A tyrosine sits on a helix of the addiction module toxin RelE from Bacillales, beside a phenylalanine, an isoleucine and a leucine. This hydrophobic patch and the charged strands and loops nearby formed the site for an antibody Fv, whose heavy and light chains are called HC and LC here.

Target sequence: MSQDRYKIRFDKKAQREYDKLDGSVKGHVNKGLAKLRIRADTLGKELENKRNMKLHGCKELKFKGSGIRVIYRITGRTEDELEIVMILGVGDRDEDKAFKDASNRLADFLKNLEN

Starting Fv: VH: QVQLQESGPGLVKPSETLSLTCTVSGGSISNGNDEWGWIRQPPGKGLEWIGSINVLEITYYNPSLKSRVTISVDTSKNQFSLKMNSMTAADTAVYYCARLTFLESPSKPPTTHLVIAYWGQGTLVTVSS VL: QSALTQPPSVSGAPGQRVAISCTGSSANIGAGGRVHWYQQLPRTAPKLLIYGNSNRPSGVPDRFSGSQSGTSASLVITGLQPEDEADYFCQSSDRSGTVRVFGTGTKVTVL

Structure prediction before any mutation:
Amino acid sequence: MSQDRYKIRFDKKAQREYDKLDGSVKGHVNKGLAKLRIRADTLGKELENKRNMKLHGCKELKFKGSGIRVIYRITGRTEDELEIVMILGVGDRDEDKAFKDASNRLADFLKNLEN
Amino acid sequence: QVQLQESGPGLVKPSETLSLTCTVSGGSISNGNDEWGWIRQPPGKGLEWIGSINVLEITYYNPSLKSRVTISVDTSKNQFSLKMNSMTAADTAVYYCARLTFLESPSKPPTTHLVIAYWGQGTLVTVSS
Amino acid sequence: QSALTQPPSVSGAPGQRVAISCTGSSANIGAGGRVHWYQQLPRTAPKLLIYGNSNRPSGVPDRFSGSQSGTSASLVITGLQPEDEADYFCQSSDRSGTVRVFGTGTKVTVL
Repeated sequence: MSQDRYKIRFDKKAQREYDKLDGSVKGHVNKGLAKLRIRADTLGKELENKRNMKLHGCKELKFKGSGIRVIYRITGRTEDELEIVMILGVGDRDEDKAFKDASNRLADFLKNLEN
Repeated sequence: QVQLQESGPGLVKPSETLSLTCTVSGGSISNGNDEWGWIRQPPGKGLEWIGSINVLEITYYNPSLKSRVTISVDTSKNQFSLKMNSMTAADTAVYYCARLTFLESPSKPPTTHLVIAYWGQGTLVTVSS
Repeated sequence: QSALTQPPSVSGAPGQRVAISCTGSSANIGAGGRVHWYQQLPRTAPKLLIYGNSNRPSGVPDRFSGSQSGTSASLVITGLQPEDEADYFCQSSDRSGTVRVFGTGTKVTVL
């Protein structure tokens, strides 16, 4: 079986969004997230900065049946065990809100990393 | 505070299947940043990793036990479980369930470690004819 | 697969310093696998003592310290106290974080 290349981790607010998913939707999202353990670098759609939302370096998974979007980033910070995929947002459909929320969480994450 | 409690039979006959359940209280088993594990300790001996399950229901097993082990979750009961087939006397041990969580080191840049942070009290399982 | 090797026992008088070695291989500690330590008091479950080679969780006294070099790690207890009498286990993971291996365990006796 393929060996994991990434460990999935959730931003605290993204975790709360994920926890609110109903069971069938959460099951579908879980299957997509499981692929990130192997293919996070190639699987999602690359995002670029949009207006004042700095999302360069982030990627997006879209779940068409449910309208759920997952925004994530490979942190580049190597844990001795695996690289980290940080889930920055989990939610439906409003692209501007989803991207704004992820951009704010990314900025906070990067600020904490410098400290 | 999250607490863990093992339950299941204390006695299993050789060749039969062990089935243990860990009930999680004070928190949700569906937490996206936790993983849930099983460890065993033969009486008077050391600790052996059995395996874990994460929120995505991906399982990670000790290779030496993988052919006999199934770990699963039941989110409706806030529980996760261990099944181990073909039990023998060598499998007699105290079985612990555990919560794995991410801990940060204070280094710069910080490193993150997924660590066995919390353990249940353990339940003795004896395999005897 | 293979257990990490620890001495079966070490002993010291109250106030003394003891050290517990944890010897692995190039496949675990030597591959960058971090070492965690657990204290198991008599008739109790193990408790996390040190993680990521050298970090103390909240509530662990600073007389416990850990280090790693090459394929080995060490736990040091300074100012040994009677309540430190316990079994101590190291644990390593490979780069994937999915293969976890415990040490053989060390009984610390306080004389």

All structures and effects described here came from computation and remain unverified by experiment. Residues are numbered sequentially along each chain.

At the start, CDR-H2 lay against the target's helices at Tyr18, Asn30, Leu33, Ala34 and Arg37. CDR-H1 met target Lys7 and Phe10, while CDR-H3 reached target Lys7, Arg9 and Arg77. Each candidate was built on the baseline, the best design up to that point, and compared with it.

## Candidate 1: HC N31D

Once HC N31D was in the sequence, predicted affinity was far lower. HC Asn31, in CDR-H1, had only grazed target Gln15, and with aspartate there the Fv could not be placed reliably on the target.

The mutation kept the side chain's size but added a negative charge, which may have been poorly tolerated here. So faint a contact did not explain so large a loss, however. The starting design remained the baseline.

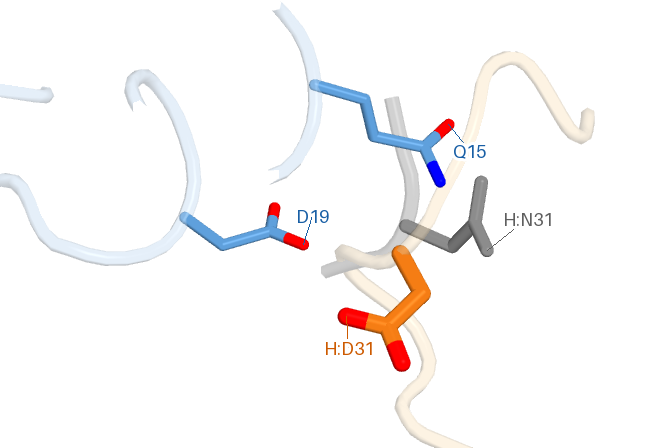
HC N31D laid onto the earlier design's pose near target Gln15 and Asp19, with the old side chain gray, the new one orange and target residues blue. Only one of the repeated predictions is pictured each time, with dashes for its possible hydrogen bonds; only those that persist from model to model count as bonds in the text.

## Candidate 2: HC Y60Q and K108N

HC Y60Q with HC K108N was likely detrimental to binding, relative to the baseline. HC Tyr60, in CDR-H2, had rested against target Asp4 and hydrogen-bonded to it, while HC Lys108, in CDR-H3, had brushed the target's terminal Asn115. Neither replacement held a lasting contact.

HC Glu104 also lost its salt bridge to target Arg77, and new contacts with target Gln15 and Glu79 apparently did not compensate. Glutamine may have lacked the reach and flat surface of tyrosine, though the two mutations were not tested apart. Both were dropped.

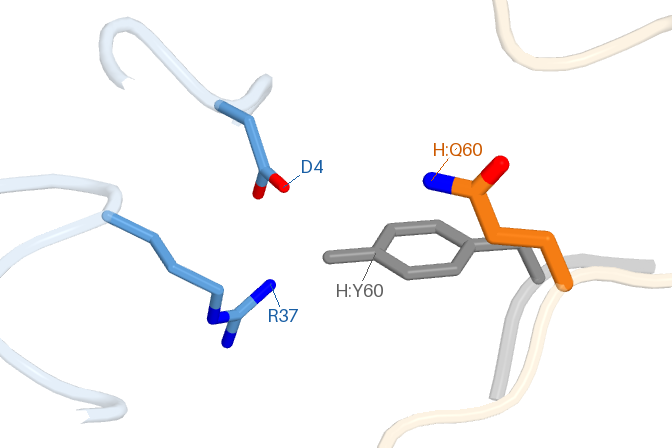
HC Y60Q with target Asp4 and Arg37.

## Candidate 3: HC G32R

Carrying HC G32R, the modelled complex appeared far less stable than the baseline. HC Gly32, in CDR-H1, had lain in light contact with target Phe10 and Gln15, and the arginine variant had no dependable binding orientation.

Glycine fits tight spaces and adopts backbone angles that other residues resist, so a long, charged side chain probably crowded the site or distorted the loop. The glycine stayed.

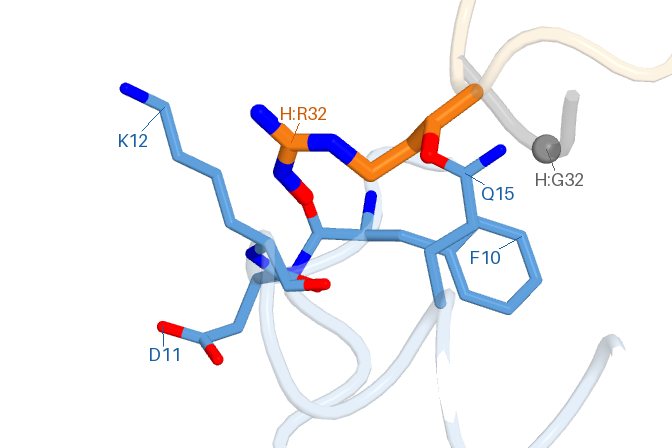
HC G32R with target Phe10, Asp11, Lys12 and Gln15.

## Candidate 4: HC P110G

The predicted effect of HC P110G on binding was positive. HC Pro110, in CDR-H3, had made a hydrogen bond from its backbone to target Arg77. Glycine instead bonded backbone to backbone with the next strand residue, target Thr78, and the backbone of HC Asn33 gained a hydrogen bond to target Arg9.

Proline restricts the main chain and has no amide hydrogen to donate, so removing it plausibly let the loop settle against the strand. This candidate became the baseline.

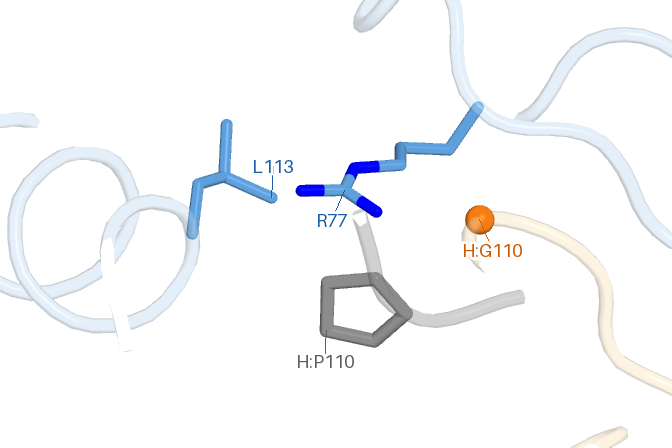
HC P110G with target Arg77 and Leu113.

## Candidate 5: HC Y60F and L114V

In this binder, HC Y60F with HC L114V sharply reduced predicted binding. In the baseline, HC Tyr60 only skimmed target Asp4 and Arg37, and HC Leu114, in CDR-H3, bonded through its backbone to target Asp80. The variant gave no trustworthy arrangement of the complex.

One mutation removed a hydroxyl near charged target residues, and the other introduced a shorter, β-branched side chain. Either could have mattered, and the contacts did not show which. Neither was kept.

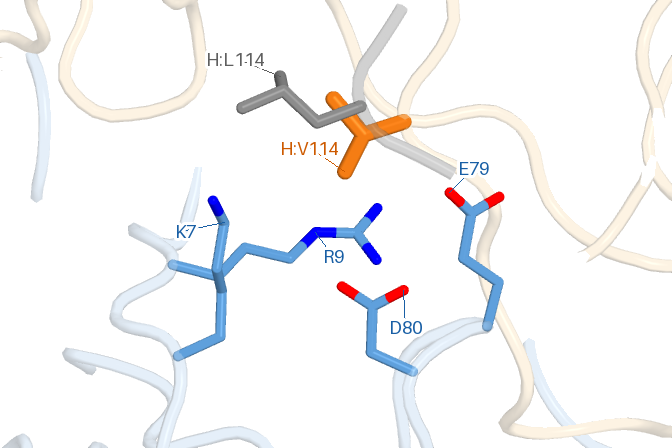
HC L114V with target Lys7, Arg9, Glu79 and Asp80.

## Candidate 6: HC V55F

Against the target, HC V55F made for a better predicted binder. HC Val55, in CDR-H2, had touched target Tyr18 and formed a backbone hydrogen bond to it. Phenylalanine gave up that bond but reached target Ile8, Phe10, Tyr18 and Leu33 together. Its ring probably filled the hydrophobic patch between strand and helices more completely than valine could.

The Fv shifted as well. HC Leu56 reached target Ala34, HC Glu104 formed a salt bridge with target Arg9, and the backbone bond of HC Gly110 moved from target Thr78 to Arg77. HC Asn33 lost its hold on target Arg9. The mutation joined HC P110G in the baseline.

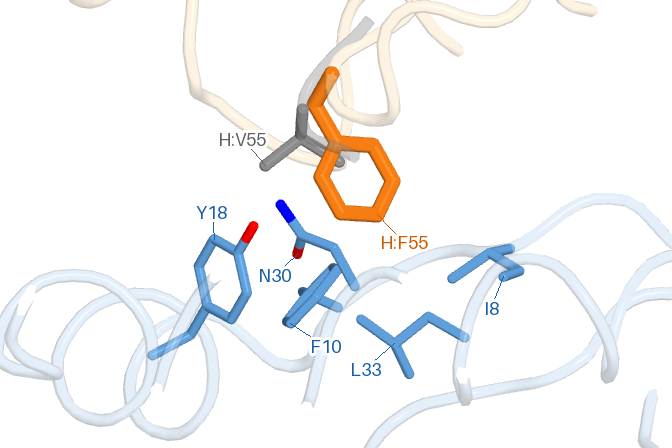
HC V55F with target Ile8, Phe10, Tyr18, Asn30 and Leu33.

## Candidate 7: HC G32L and L56I

With HC G32L and HC L56I in the sequence, computed affinity was much lower. The backbone of HC Gly32 had been hydrogen-bonded to target Gln15, and leucine traded that bond for packing against target Phe10, Gln15 and Tyr18. HC Ile56 met target Asn30, Leu33 and Ala34, just as leucine had.

Meanwhile, HC Phe55 lost contact with target Ile8, and CDR-H3 lost its backbone bonds to target Arg77. Given the earlier arginine result, bulk at HC position 32 was the likelier cause, although this pair did not isolate it. The baseline stood.

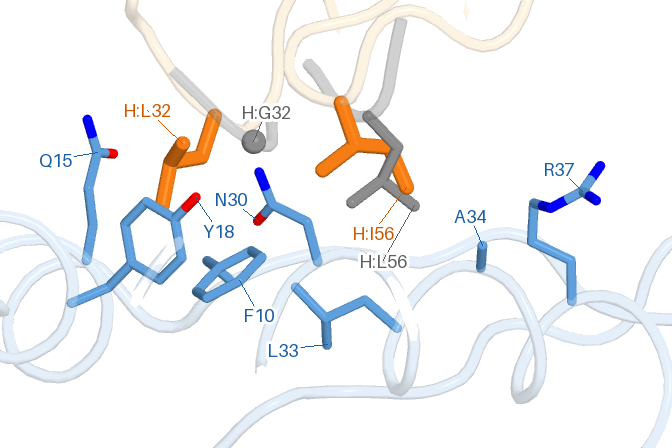
HC L56I and G32L with target Phe10, Gln15, Tyr18, Asn30, Leu33 and Ala34.

## Candidate 8: HC L114T

Relative to the baseline, HC L114T was likely neutral for binding. HC Leu114 had made only glancing contact with target Lys7, whereas threonine formed a backbone hydrogen bond to target Glu79.

Nearby, HC Thr112 gained a hydrogen bond to target Arg9 but left target Ile84, and HC Glu104 lost its salt bridge to that arginine. The gains and losses seemed to cancel, and the mutation was not carried forward.

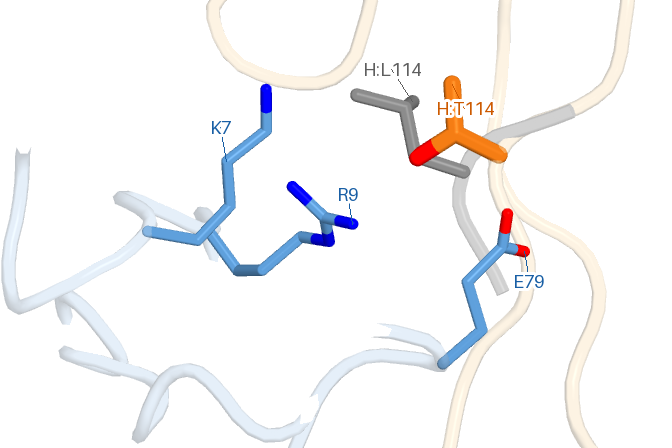
HC L114T with target Lys7, Arg9 and Glu79.

## Candidate 9: HC I58T and F102L

The modelled complex carrying HC I58T and HC F102L appeared less stable than the baseline. The partners were unchanged: HC position 58, in CDR-H2, still lay against target Arg37, and HC position 102, in CDR-H3, against target Lys7 and Arg9.

The contacts therefore did not explain the loss. Lysine and arginine have long hydrocarbon stems, and one or both smaller replacements may have covered them less well. Both mutations were discarded.

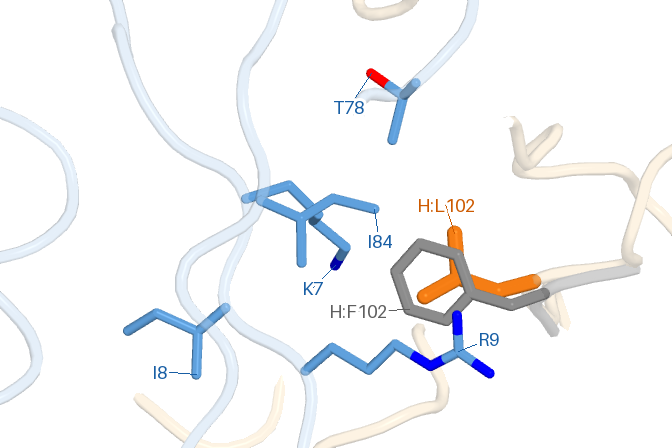
HC F102L with target Lys7, Ile8, Arg9, Thr78 and Ile84.

## Candidate 10: HC G32F

The computed effect of HC G32F on binding was strongly negative. Like leucine before it, phenylalanine pressed against target Phe10, Gln15 and Tyr18 in place of glycine's backbone bond to Gln15. HC Asn33 stopped packing against target Phe10, and HC Phe55 lost target Tyr18.

The new ring seemed to compete with its neighbours for surface they already covered, showing how a residue can gain contacts at the expense of the whole interface. The baseline kept its glycine.

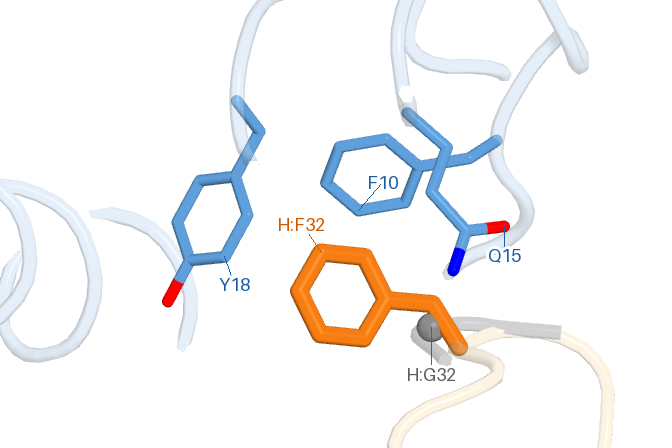
HC G32F with target Phe10, Gln15 and Tyr18.

## Candidate 11: HC G110A

In this binder, HC G110A did not appreciably alter predicted binding. HC Gly110 had paired with the backbone of target Arg77; alanine leaned on that arginine and paired with target Thr78. The backbone bond of HC Thr112 made the same switch, and among other exchanges HC Glu104 lost its salt bridge to target Arg9.

Since alanine did about as well as glycine, the earlier gain probably came from removing proline more than from glycine's unusual flexibility. The baseline was unchanged.

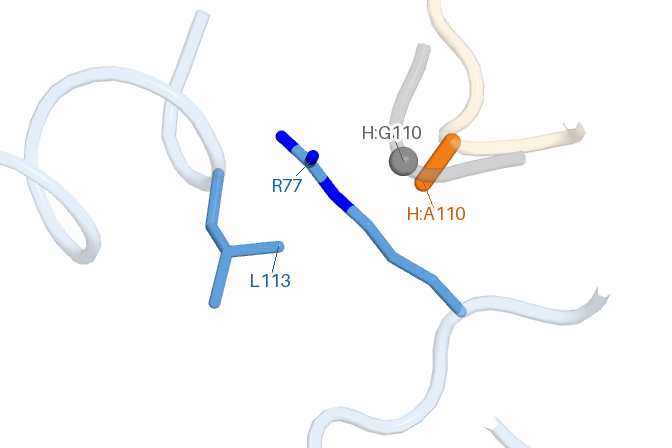
HC G110A with target Arg77 and Leu113.

## Candidate 12: HC T112H

HC T112H made for an essentially unchanged binder in the predictions. HC Thr112, in CDR-H3, had touched target Thr78 and Ile84 and bonded to the backbone of target Arg77. Histidine kept the Arg77 and Ile84 contacts, hydrogen-bonded and packed with target Arg9, and added a backbone bond to target Glu79.

The richer network brought no evident benefit, perhaps because new polar bonds must repay the cost of displacing water. Threonine was retained.

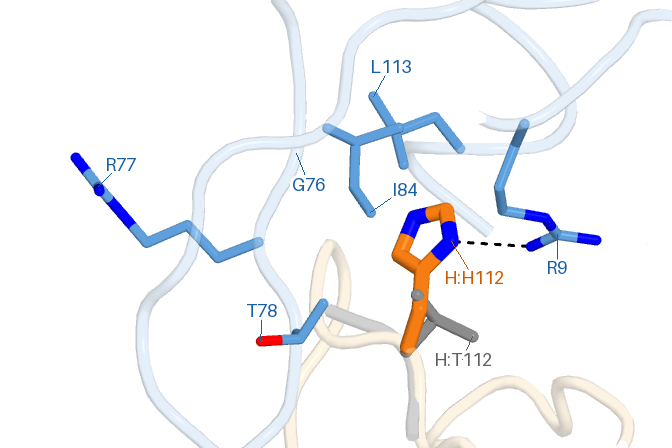
HC T112H with target Arg9, Arg77, Thr78 and Ile84.

## Candidate 13: HC D34A and L114Y

Once HC D34A and HC L114Y were in place, predicted affinity was higher. HC Tyr114 lay against target Lys7, which leucine had only brushed. HC position 34, in CDR-H1, had no persistent target contact as either aspartate or alanine.

Elsewhere, HC Tyr60 gained a hydrogen bond to target Arg37, LC His36 met target Glu79, and LC Ser93 bonded to target Asp80. HC Gly110 lost its backbone bond to target Arg77, and HC His113 its contact with target Glu79.

An aromatic ring suits a lysine's stem and charge, while removing the aspartate may have helped indirectly by changing how the loops sat. Neither mutation could be credited alone, and both entered the baseline.

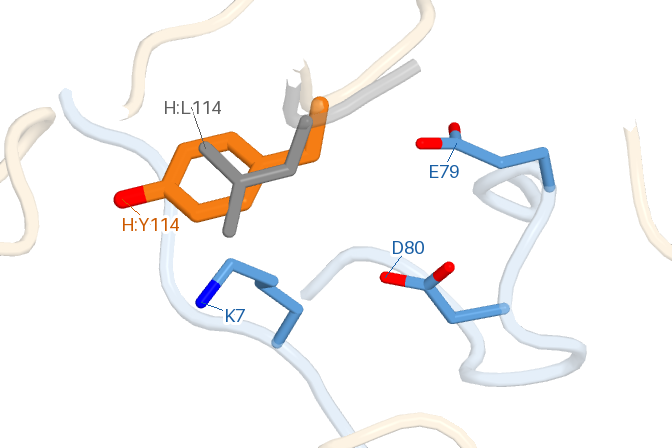
HC L114Y with target Lys7, Glu79 and Asp80.

## Candidate 14: HC Y60L and LC S96N

HC Y60L with LC S96N was likely detrimental to binding, compared with the baseline. HC Tyr60 had hydrogen-bonded to target Asp4 and Arg37, whereas leucine, shorter and nonpolar, held neither. In CDR-L3, LC Ser96 had rested on target Gln3, which asparagine hardly reached.

LC His36 and LC Ser93 also lost their recent gains, although HC His113 engaged target Glu79. Losing the tyrosine's bonds was a plausible cause, but the LC mutation may have contributed. Neither was kept.

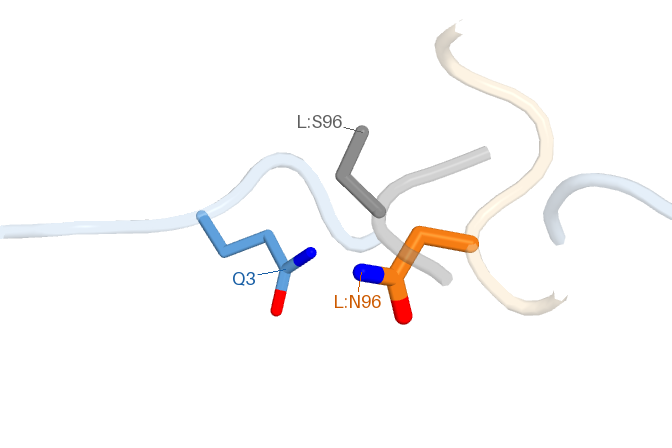
LC S96N with target Gln3.

## The resulting design

The best design was candidate 13, carrying HC D34A, V55F, P110G and L114Y. It was predicted to bind far better than the starting Fv, with a confidently modelled interface.

Final Fv: VH: QVQLQESGPGLVKPSETLSLTCTVSGGSISNGNAEWGWIRQPPGKGLEWIGSINFLEITYYNPSLKSRVTISVDTSKNQFSLKMNSMTAADTAVYYCARLTFLESPSKPGTTHYVIAYWGQGTLVTVSS VL: QSALTQPPSVSGAPGQRVAISCTGSSANIGAGGRVHWYQQLPRTAPKLLIYGNSNRPSGVPDRFSGSQSGTSASLVITGLQPEDEADYFCQSSDRSGTVRVFGTGTKVTVL

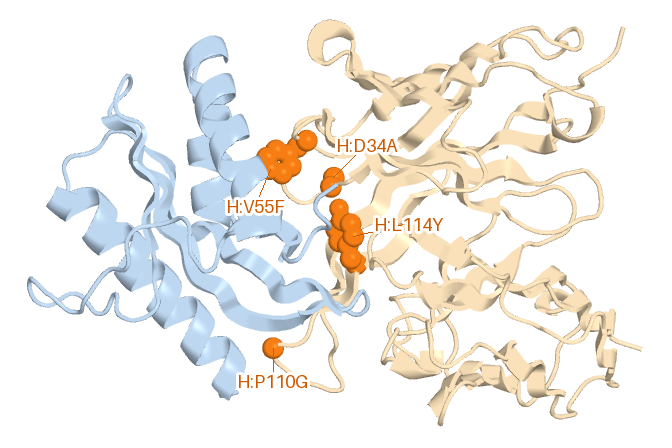
The whole final complex, with the target pale blue, the binder pale orange and the side chains that differ from the start as orange spheres.

## What this target wants

The predictions favored an aromatic ring at HC position 55, against target Ile8, Phe10, Tyr18 and Leu33, with hydrophobic HC Leu56 and Ile58 along the adjoining helix. Beside them, they favored glycine at HC position 32, bonded to target Gln15, and HC Asn33, bonded to the backbone of target Phe10.

Around target Lys7 and Arg9, the favored design combined salt bridges from HC Glu35 and Glu104 with aromatic cover from HC Phe102 and Tyr114, the latter tested only alongside HC Ala34. HC Tyr60 linked target Asp4 and Arg37, while polar LC Arg34, His36 and Ser93 met the target's acidic loop at Glu79 and Asp80. Either glycine or alanine suited HC position 110.

The predictions argued against bulk at HC position 32, aspartate at HC position 31 and proline at HC position 110. They also disfavored replacing HC Tyr60 or shrinking HC Ile58 and Phe102, though that evidence came only from paired mutations.